Side-chain swaps in a nanobody against Acetobacter YjgF

The starting design is a 120-residue nanobody (VHH) that sits against the translation initiation inhibitor YjgF from Acetobacter, mainly through CDR2 and CDR3. All structures and binding outcomes here are computer predictions, not measurements.

Target sequence: MKDKTLTRNARSAASRPHVVQTMGGFVLEGLYAPQFRGMELADQCRAAFEEAVPLLEAHDLTLRDVSRIVCHIADADEFPASFPVFRQFFSTTSPGMTMMWLKNAPSSVPKIMIDLIINVPQDEELEAGAGF

Starting design: QWQLVESGGGLVQAGGSLRLSCTASGFTVSTRVMAWYRQTAGNEREWVAFIFSDGVTVYAKSVKGRFTISRDNAKNTVYLQMNSLKPEDTAVYYCATSSDDWRFWDMSHWGQGTPVTVSS

Co-folded model of the target and the binder:
Amino acid sequence: MKDKTLTRNARSAASRPHVVQTMGGFVLEGLYAPQFRGMELADQCRAAFEEAVPLLEAHDLTLRDVSRIVCHIADADEFPASFPVFRQFFSTTSPGMTMMWLKNAPSSVPKIMIDLIINVPQDEELEAGAGF
Amino acid sequence: QWQLVESGGGLVQAGGSLRLSCTASGFTVSTRVMAWYRQTAGNEREWVAFIFSDGVTVYAKSVKGRFTISRDNAKNTVYLQMNSLKPEDTAVYYCATSSDDWRFWDMSHWGQGTPVTVSS
């Protein structure tokens, strides 16, 4: 079983979104709504989390594995309208949240972009009994 | 135990102003998100304004430019200055916070509310 592992810095040059393996786990970088134009921030947020699910599943992960949510917010006044979306996807878990407020963001960028941080043990061999 | 006590509500003519206060005990208002919500009869509570721990403020579209959220850390108090009031602003106003600094989408602590009536 062979796997090409991208480095932690592929974010600056690679297509998004994608999963990057880190020293302590994984980061799903660059989530945003694929068709964000004309969407309110809350709808963009929902679409971003829906996009995340299959990407995480490809690595045997789910949103329940997320330890921190990093939000890059281009429209601060719309951000609280997304809170029901966070409740929908994270109602049973307690991830941390980091907010990055983007001043003067142009309308050509998404109103919100999300990175998901997942911390896992360093023993990277498949530990069938340890993973539960 | 965390407590929030609102005050400053009342009856005011359209175009007038009111200042609501929310005094907190059991925690420090500057270390977490503080929010104002409002509720009209038969409806769910809707958010009005937030002040985040880093001082960023955000407003619902219906109140932006008329309402200002602020805090006084020495008094452990959050304010909502409401100007150019409209009859549509008539509601019970609630102060809220979350016990988790990071889960501000799920308000866990609420005041008992202060009613505001705006007459035409």
């Amino acid at each position: 079983m062979k796997d090409k592992t991208l480095t932690r810095n592929a974010r600056s040059a690679a297509s998004r979104p994608h999963v990057v393996q880190t020293m302590g786990g994984f980061v799903l970088e660059g989530l945003y709504a694929p068709q964000f134009r004309g969407m309110e921030l809350a709808d963009q947020c929902r679409a971003a989390f829906e996009e995340a699910v299959p990407l995480l599943e490809a690595h045997d992960l789910t949103l329940r594995d997320v330890s921190r949510i990093v939000c890059h917010i281009a429209d601060a006044d719309e951000f609280p309208a997304s809170f029901p979306v966070f409740r929908q996807f994270f109602s049973t878990t307690s991830p941390g949240m980091t907010m990055m407020w983007l001043k003067n963001a142009p309308s050509s960028v998404p109103k919100i972009m999300i990175d998901l941080i997942i911390n896992v043990p360093q023993d990277e061999e498949l530990e069938a009994g340890a993973g539960f | 135990q965390w407590q929030l006590v609102e005050s400053g509500g009342g009856l005011v003519q359209a175009g007038g102003s009111l200042r609501l206060s929310c005094t907190a005990s059991g925690f420090t208002v500057s270390t977490r998100v503080m929010a104002w919500y409002r509720q009209t009869a038969g409806n769910e509570r809707e958010w009005v304004a937030f002040i985040f721990s880093d001082g960023v403020t955000v407003y619902a579209k219906s109140v932006k430019g008329r309402f200002t959220i602020s805090r006084d850390n020495a008094k452990n108090t959050v304010y909502l200055q409401m100007n150019s009031l409209k009859p549509e602003d008539t509601a019970v106003y609630y102060c809220a916070t979350s016990s988790d600094d990071w889960r501000f989408w799920d308000m866990s602590h609420w005041g008992q509310g202060t009613p505001v009536t705006v007459s035409s």

Numbering runs sequentially along each chain, not by an antibody scheme. The binder's W47, F50 and V58 gather around P80 in a helical stretch of the target, while its Y59 and K64 hold target D77. Binder F52, D54 and V56 meet W101 on a target strand. From CDR3, F104 and W105 cover a hydrophobic patch formed by target F79, F83, F86, M97 and M99. Each trial modifies the parent, the best design up to that point.

Trial 1 makes two CDR2 swaps, F52P and T57A. F52 lies against target F79, M99 and W101, while T57 only grazes target D77. Together the swaps seem to diminish predicted affinity, and the parent stays. No reliable pose emerges. Proline probably costs aromatic packing and may distort the loop, but its effect cannot be separated from the alanine's.

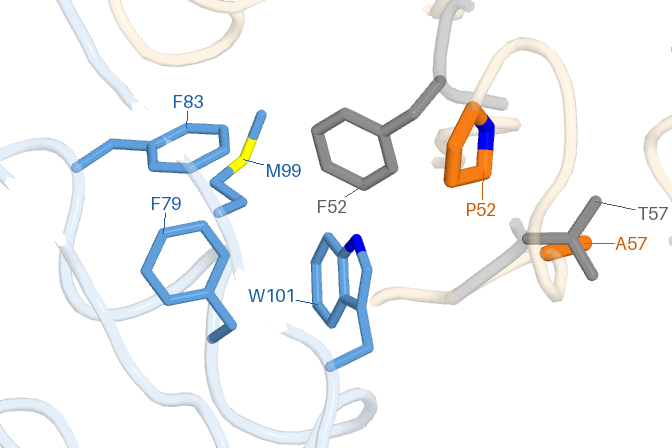
F52P and T57A near target F79, F83, M99 and W101, with old side chains gray, new ones orange and target residues blue. Each close-up shows one of several predicted models, with close polar atoms joined by dashes; only those that persist from model to model count as bonds in the text.

Trial 2 pairs V58S in CDR2 with W105Y in CDR3. V58 touches target A76, D77 and P80, and W105 rests on target F83, F86, R87 and M97. With both applied, binding is predicted to be greatly enhanced, and this design becomes the parent. S58 keeps the P80 contact and hydrogen-bonds to the A76 backbone, Y105 covers the same residues as the tryptophan, and binder R103 reaches target S94. The new bond and a less crowded ring may both help, though this trial cannot divide the credit.

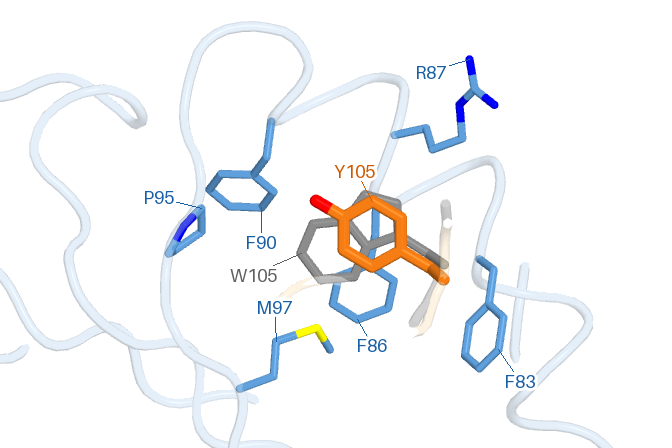
W105Y among target F83, F86, R87, F90, P95 and M97.

Trial 3 is V33T in CDR1, where the valine has no lasting contact with the target. If the binder takes on this swap, its modelled engagement will likely be much enhanced, so it is carried forward. T33 makes no lasting contact either, but CDR3 adjusts: W102 forms a backbone-to-backbone hydrogen bond with target M97, and Y105 bonds to the backbone of target P95 while giving up packing against target R87. The benefit looks indirect, perhaps through how the loop is supported.

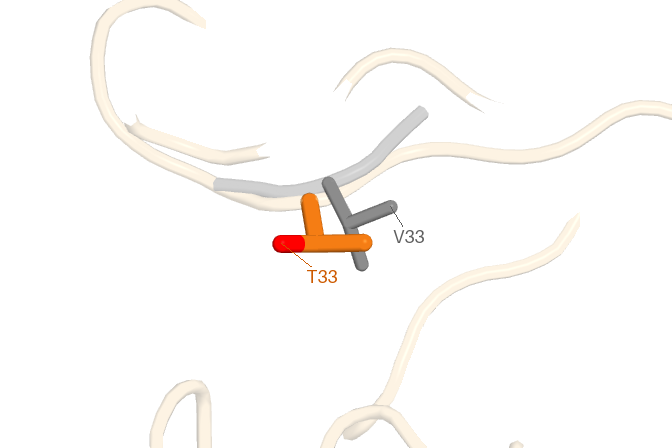
V33T, with no target residue close enough to be drawn.

Trial 4 is S58T, replacing the serine that bonds to the backbone of target A76 and touches P80. The swap seems to diminish predicted affinity sharply and is dropped. T58 touches target A76, D77 and P80, as valine did, but lacks the hydrogen bond. Its extra methyl group may keep the hydroxyl from lining up with the backbone.

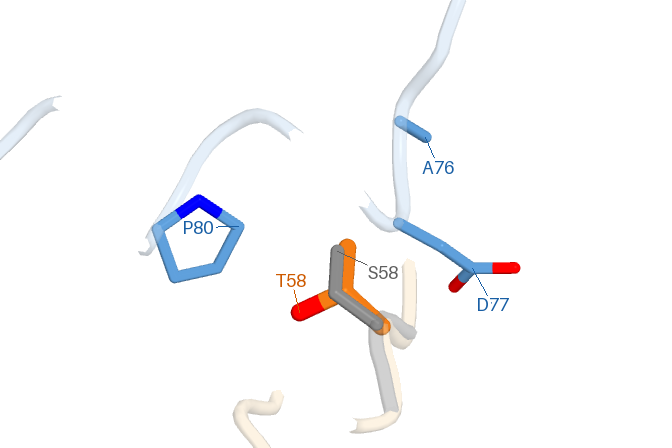
S58T beside target A76, D77 and P80.

Trial 5 combines W102S and Y105V. W102 pairs with the backbone of target M97, and Y105 lies on target F83, F86 and M97, with hydrogen bonds to R87 and P95. With these applied, computed binding is reduced, and the parent stands. S102 only skims target S94, P95 and G96, and V105 hardly reaches R87. Binder D106 gains a salt bridge with R87, apparently too little to replace the lost contacts. Either swap could be responsible.

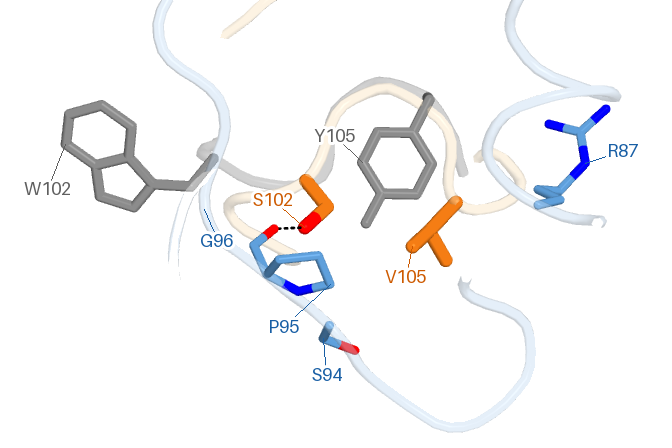
Y105V and W102S near target R87, S94, P95 and G96, with the old binder laid onto the new pose.

Trial 6 is Y105F, removing the hydroxyl from the tyrosine that bonds to target P95. If the binder takes on this swap, its engagement is expected to be roughly preserved, and the parent keeps tyrosine. F105 covers target F83, F86, R87 and M97. Binder W102 loses its bond to M97, and binder R103 trades contact with target S94 for a bond to the F90 backbone. The ring appears to matter more than the hydroxyl.

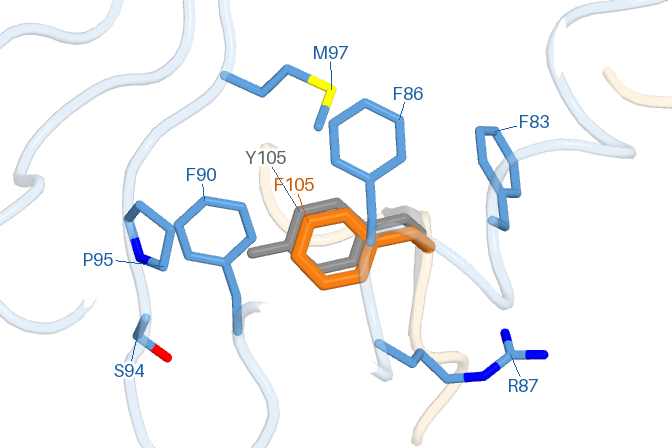
Y105F among target F83, F86, R87, P95 and M97.

Trial 7 is F52M. The phenylalanine sits against target F79, F83, M99 and W101, spanning helix and strand. The swap seems to diminish modelled affinity greatly and is discarded. There is no dependable pose to inspect, but hydrophobicity alone looks insufficient: a flexible methionine probably cannot stand in for a flat, rigid ring among these aromatics.

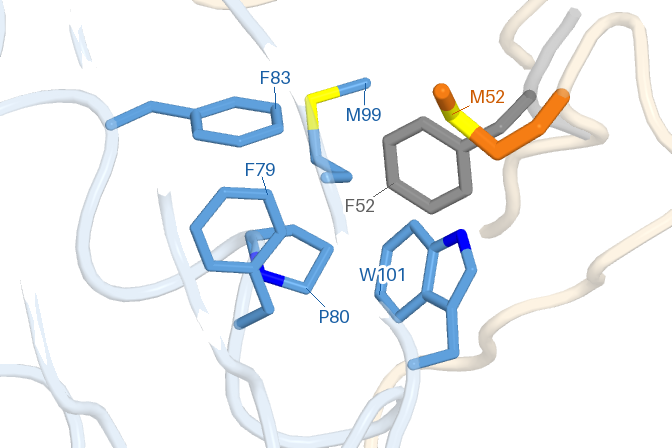
F52M near target F79, P80, F83, M99 and W101.

Trial 8 is S58K, at the serine next to target A76 and P80. With lysine in place, binding is predicted to be much reduced, and serine stays. The binder cannot be placed with any certainty. Although target D77 offers a negative charge nearby, the site is probably too tight for so long a side chain.

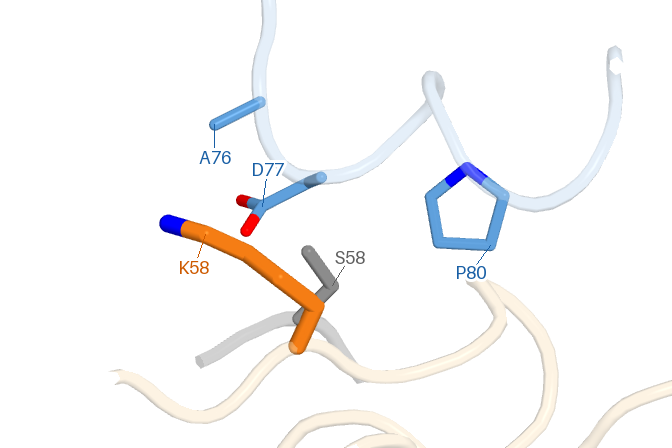
S58K beside target A76, D77 and P80.

Trial 9 joins T33F with Y105W. T33 has no stable target contact, while Y105 rests on target F83, F86 and M97 and bonds to R87 and P95. If the binder takes on both, its computed engagement will likely be impaired, so neither is kept. W105 covers the familiar patch without those hydrogen bonds, and binder W102, R103 and D106 lose their respective links to target M97, S94 and R87. CDR3 seems to sit less snugly, which either larger ring could cause.

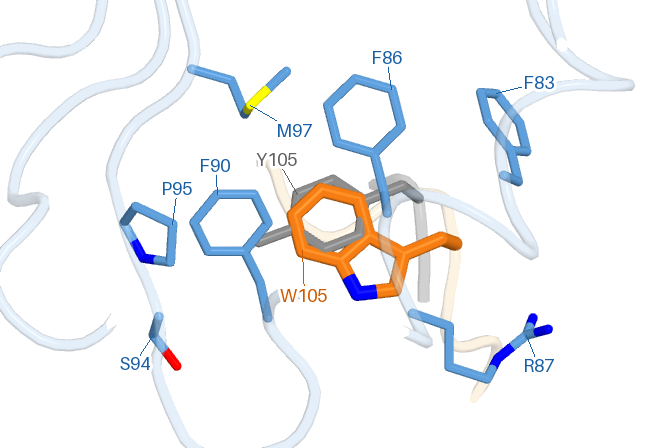
Y105W among target F83, F86, R87, S94, P95 and M97.

Trial 10 is Y59K in CDR2, where the tyrosine's backbone hydrogen-bonds to target D77. The swap seems to leave predicted affinity about intact, and the parent is unchanged. K59 makes the same bond, and binder S58 now also touches D77, but no new salt bridge appears. A contact made through the backbone plausibly depends little on the side chain.

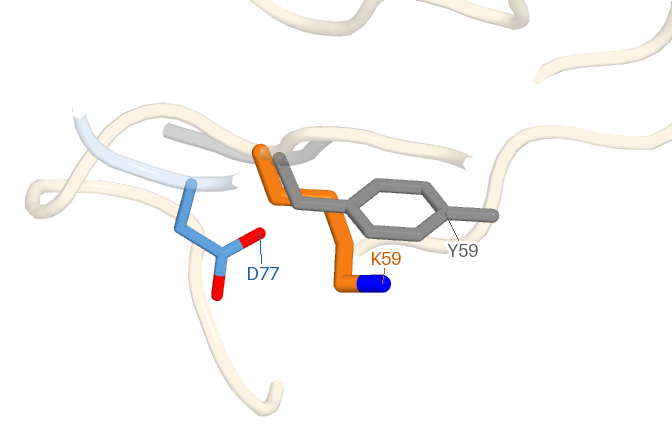
Y59K beside target D77.

Trial 11 is Y105W alone, replacing the tyrosine on target F83, F86 and M97. With it applied, modelled binding is reduced, and tyrosine stays. W105 touches those residues and R87 but lacks the tyrosine's hydrogen bonds, while binder W102 loses its bond to M97 and D106 its contact with R87. Phenylalanine also gave up the P95 and M97 bonds at no clear cost, so bulk is the likelier problem. This swap could account for trial 9 without any contribution from T33F.

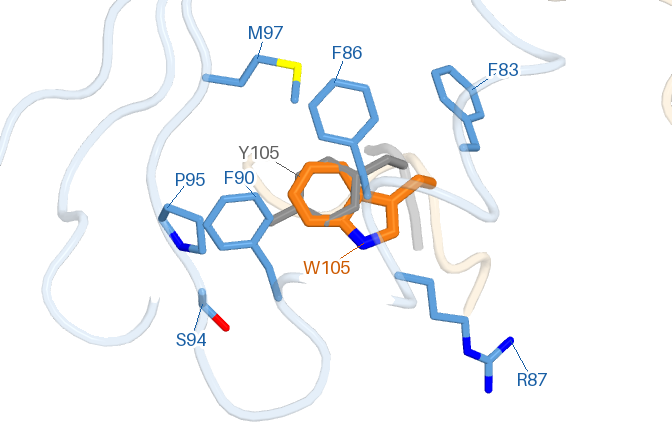
Y105W beside target F83, F86, R87, F90, P95 and M97.

Trial 12 is W102N in CDR3, where the tryptophan holds target M97 only through its backbone. If the binder takes on asparagine, its engagement is expected to be enhanced, and this becomes the parent. N102 settles against target P95 and G96. Binder D100 gains a hydrogen bond to target S94, binder R103 bonds to the backbone of target F90, and Y105 exchanges its P95 bond for packing against target R87. A smaller polar residue may let CDR3 fit this target loop more closely.

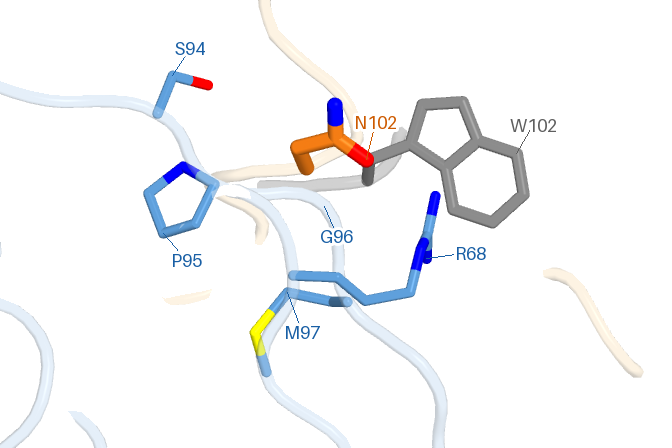
W102N near target R68, S94, P95, G96 and M97.

Trial 13 applies S58T and Y105W to the new parent. S58 bonds to the backbone of target A76, and Y105 covers target F83, F86, R87 and M97. The pair seems to diminish computed affinity and is set aside. W105 retains the tyrosine's contacts, whereas T58 again loses the A76 bond. That points toward position 58, though each swap was unfavorable alone in the previous parent.

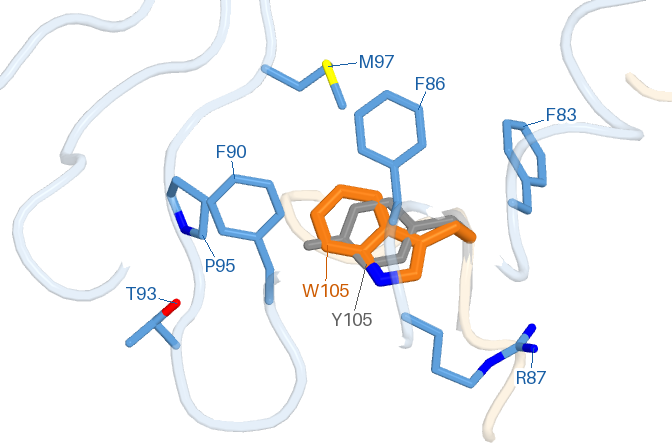
Y105W among target F83, F86, R87, T93, P95 and M97.

Trial 14 couples T57N with F104W. T57 only brushes target A76 and D77, while F104 in CDR3 nestles among target F79, F83, M97 and M99. With both applied, binding is predicted to fall steeply, and the parent holds. Both new residues keep the same neighbors, so the contacts do not explain the loss. Crowding by the larger indole is plausible, but neither swap is tested alone.

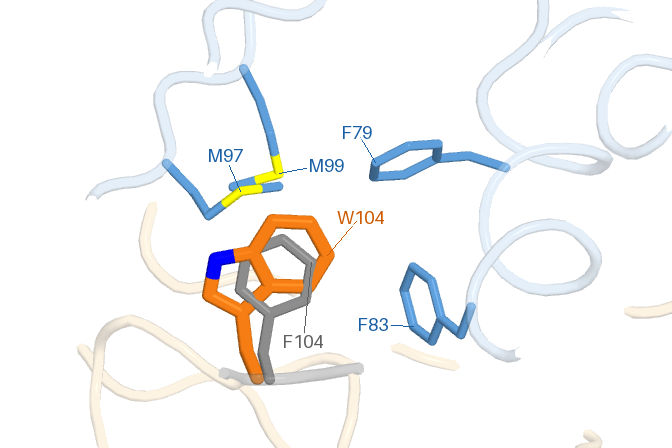
F104W among target F79, F83, M97 and M99.

Trial 15 is S58Y, putting a ring where serine meets target A76 and P80. If the binder takes on this swap, its modelled engagement will likely be severely impaired, so serine remains. Y58 touches target A76 and W101 without the backbone bond. Binder F52 loses contact with target F79 and F83, and binder D54 loses its bond to W101, suggesting that the ring pries CDR2 out of place.

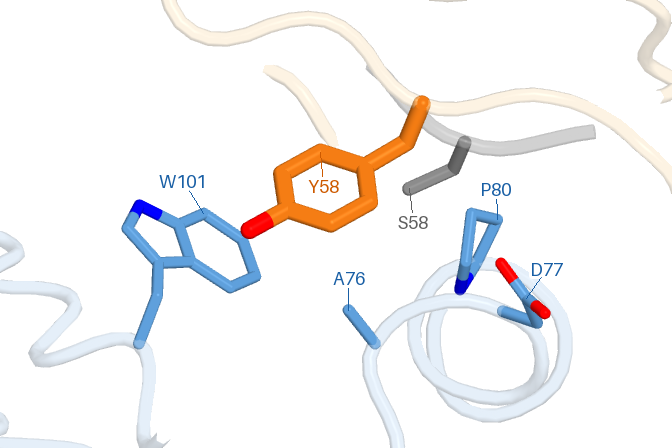
S58Y near target A76, D77, P80 and W101.

Trial 16 is T57L, at a threonine in only glancing contact with target A76 and D77. The swap seems to leave predicted affinity essentially intact and is not adopted. Leucine stays just as peripheral, which probably explains why the change in polarity matters so little.

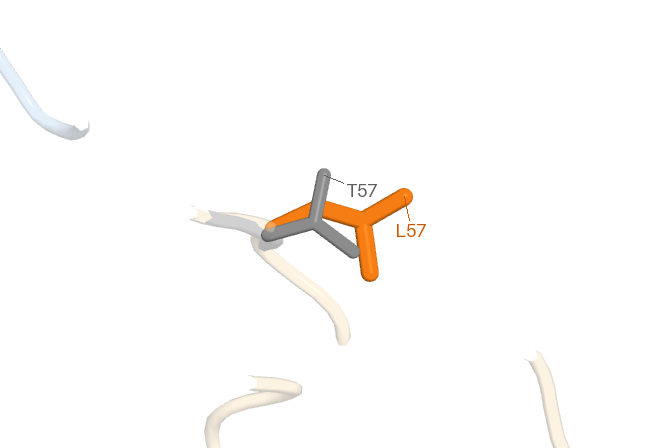
T57L, with no target residue near enough to be drawn.

The best design overall comes from trial 12. It carries V33T, V58S, W102N and W105Y, has a confidently modelled interface, and is predicted to bind far better than the starting design.

Final design: QWQLVESGGGLVQAGGSLRLSCTASGFTVSTRTMAWYRQTAGNEREWVAFIFSDGVTSYAKSVKGRFTISRDNAKNTVYLQMNSLKPEDTAVYYCATSSDDNRFYDMSHWGQGTPVTVSS

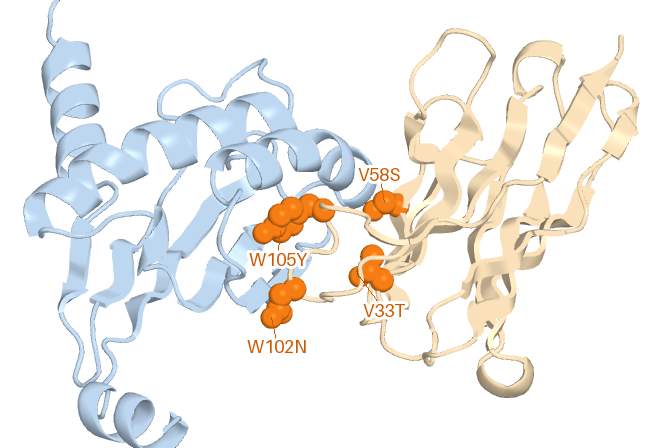
The whole final complex, with the target pale blue, the binder pale orange and side chains that differ from the start as orange spheres.

Against this target, the predictions favor a core of single aromatic rings at binder positions 52, 104 and 105, covering target F79, F83, F86, M97 and M99. Phenylalanine suits 52, where methionine fares poorly, and tyrosine or phenylalanine suits 105 better than tryptophan. Proline at 52, tryptophan at 104 and valine at 105 also look worth avoiding, though each appears only alongside another swap. Binder W47, F50, D54, V56 and K64 complete the contacts with target D77, P80 and W101, but are never varied.

Around that core, the predictions favor small polar residues. Binder position 58 does best with serine, which can bond to the backbone of target A76, and poorly with branched, long or aromatic replacements. Asparagine is preferred over tryptophan at 102, with binder D100 and R103 bonding to the neighboring target loop. Threonine is preferred over valine at 33, even without a lasting target contact. Leucine at 57 and lysine at 59 are tolerated, but bring no predicted gain.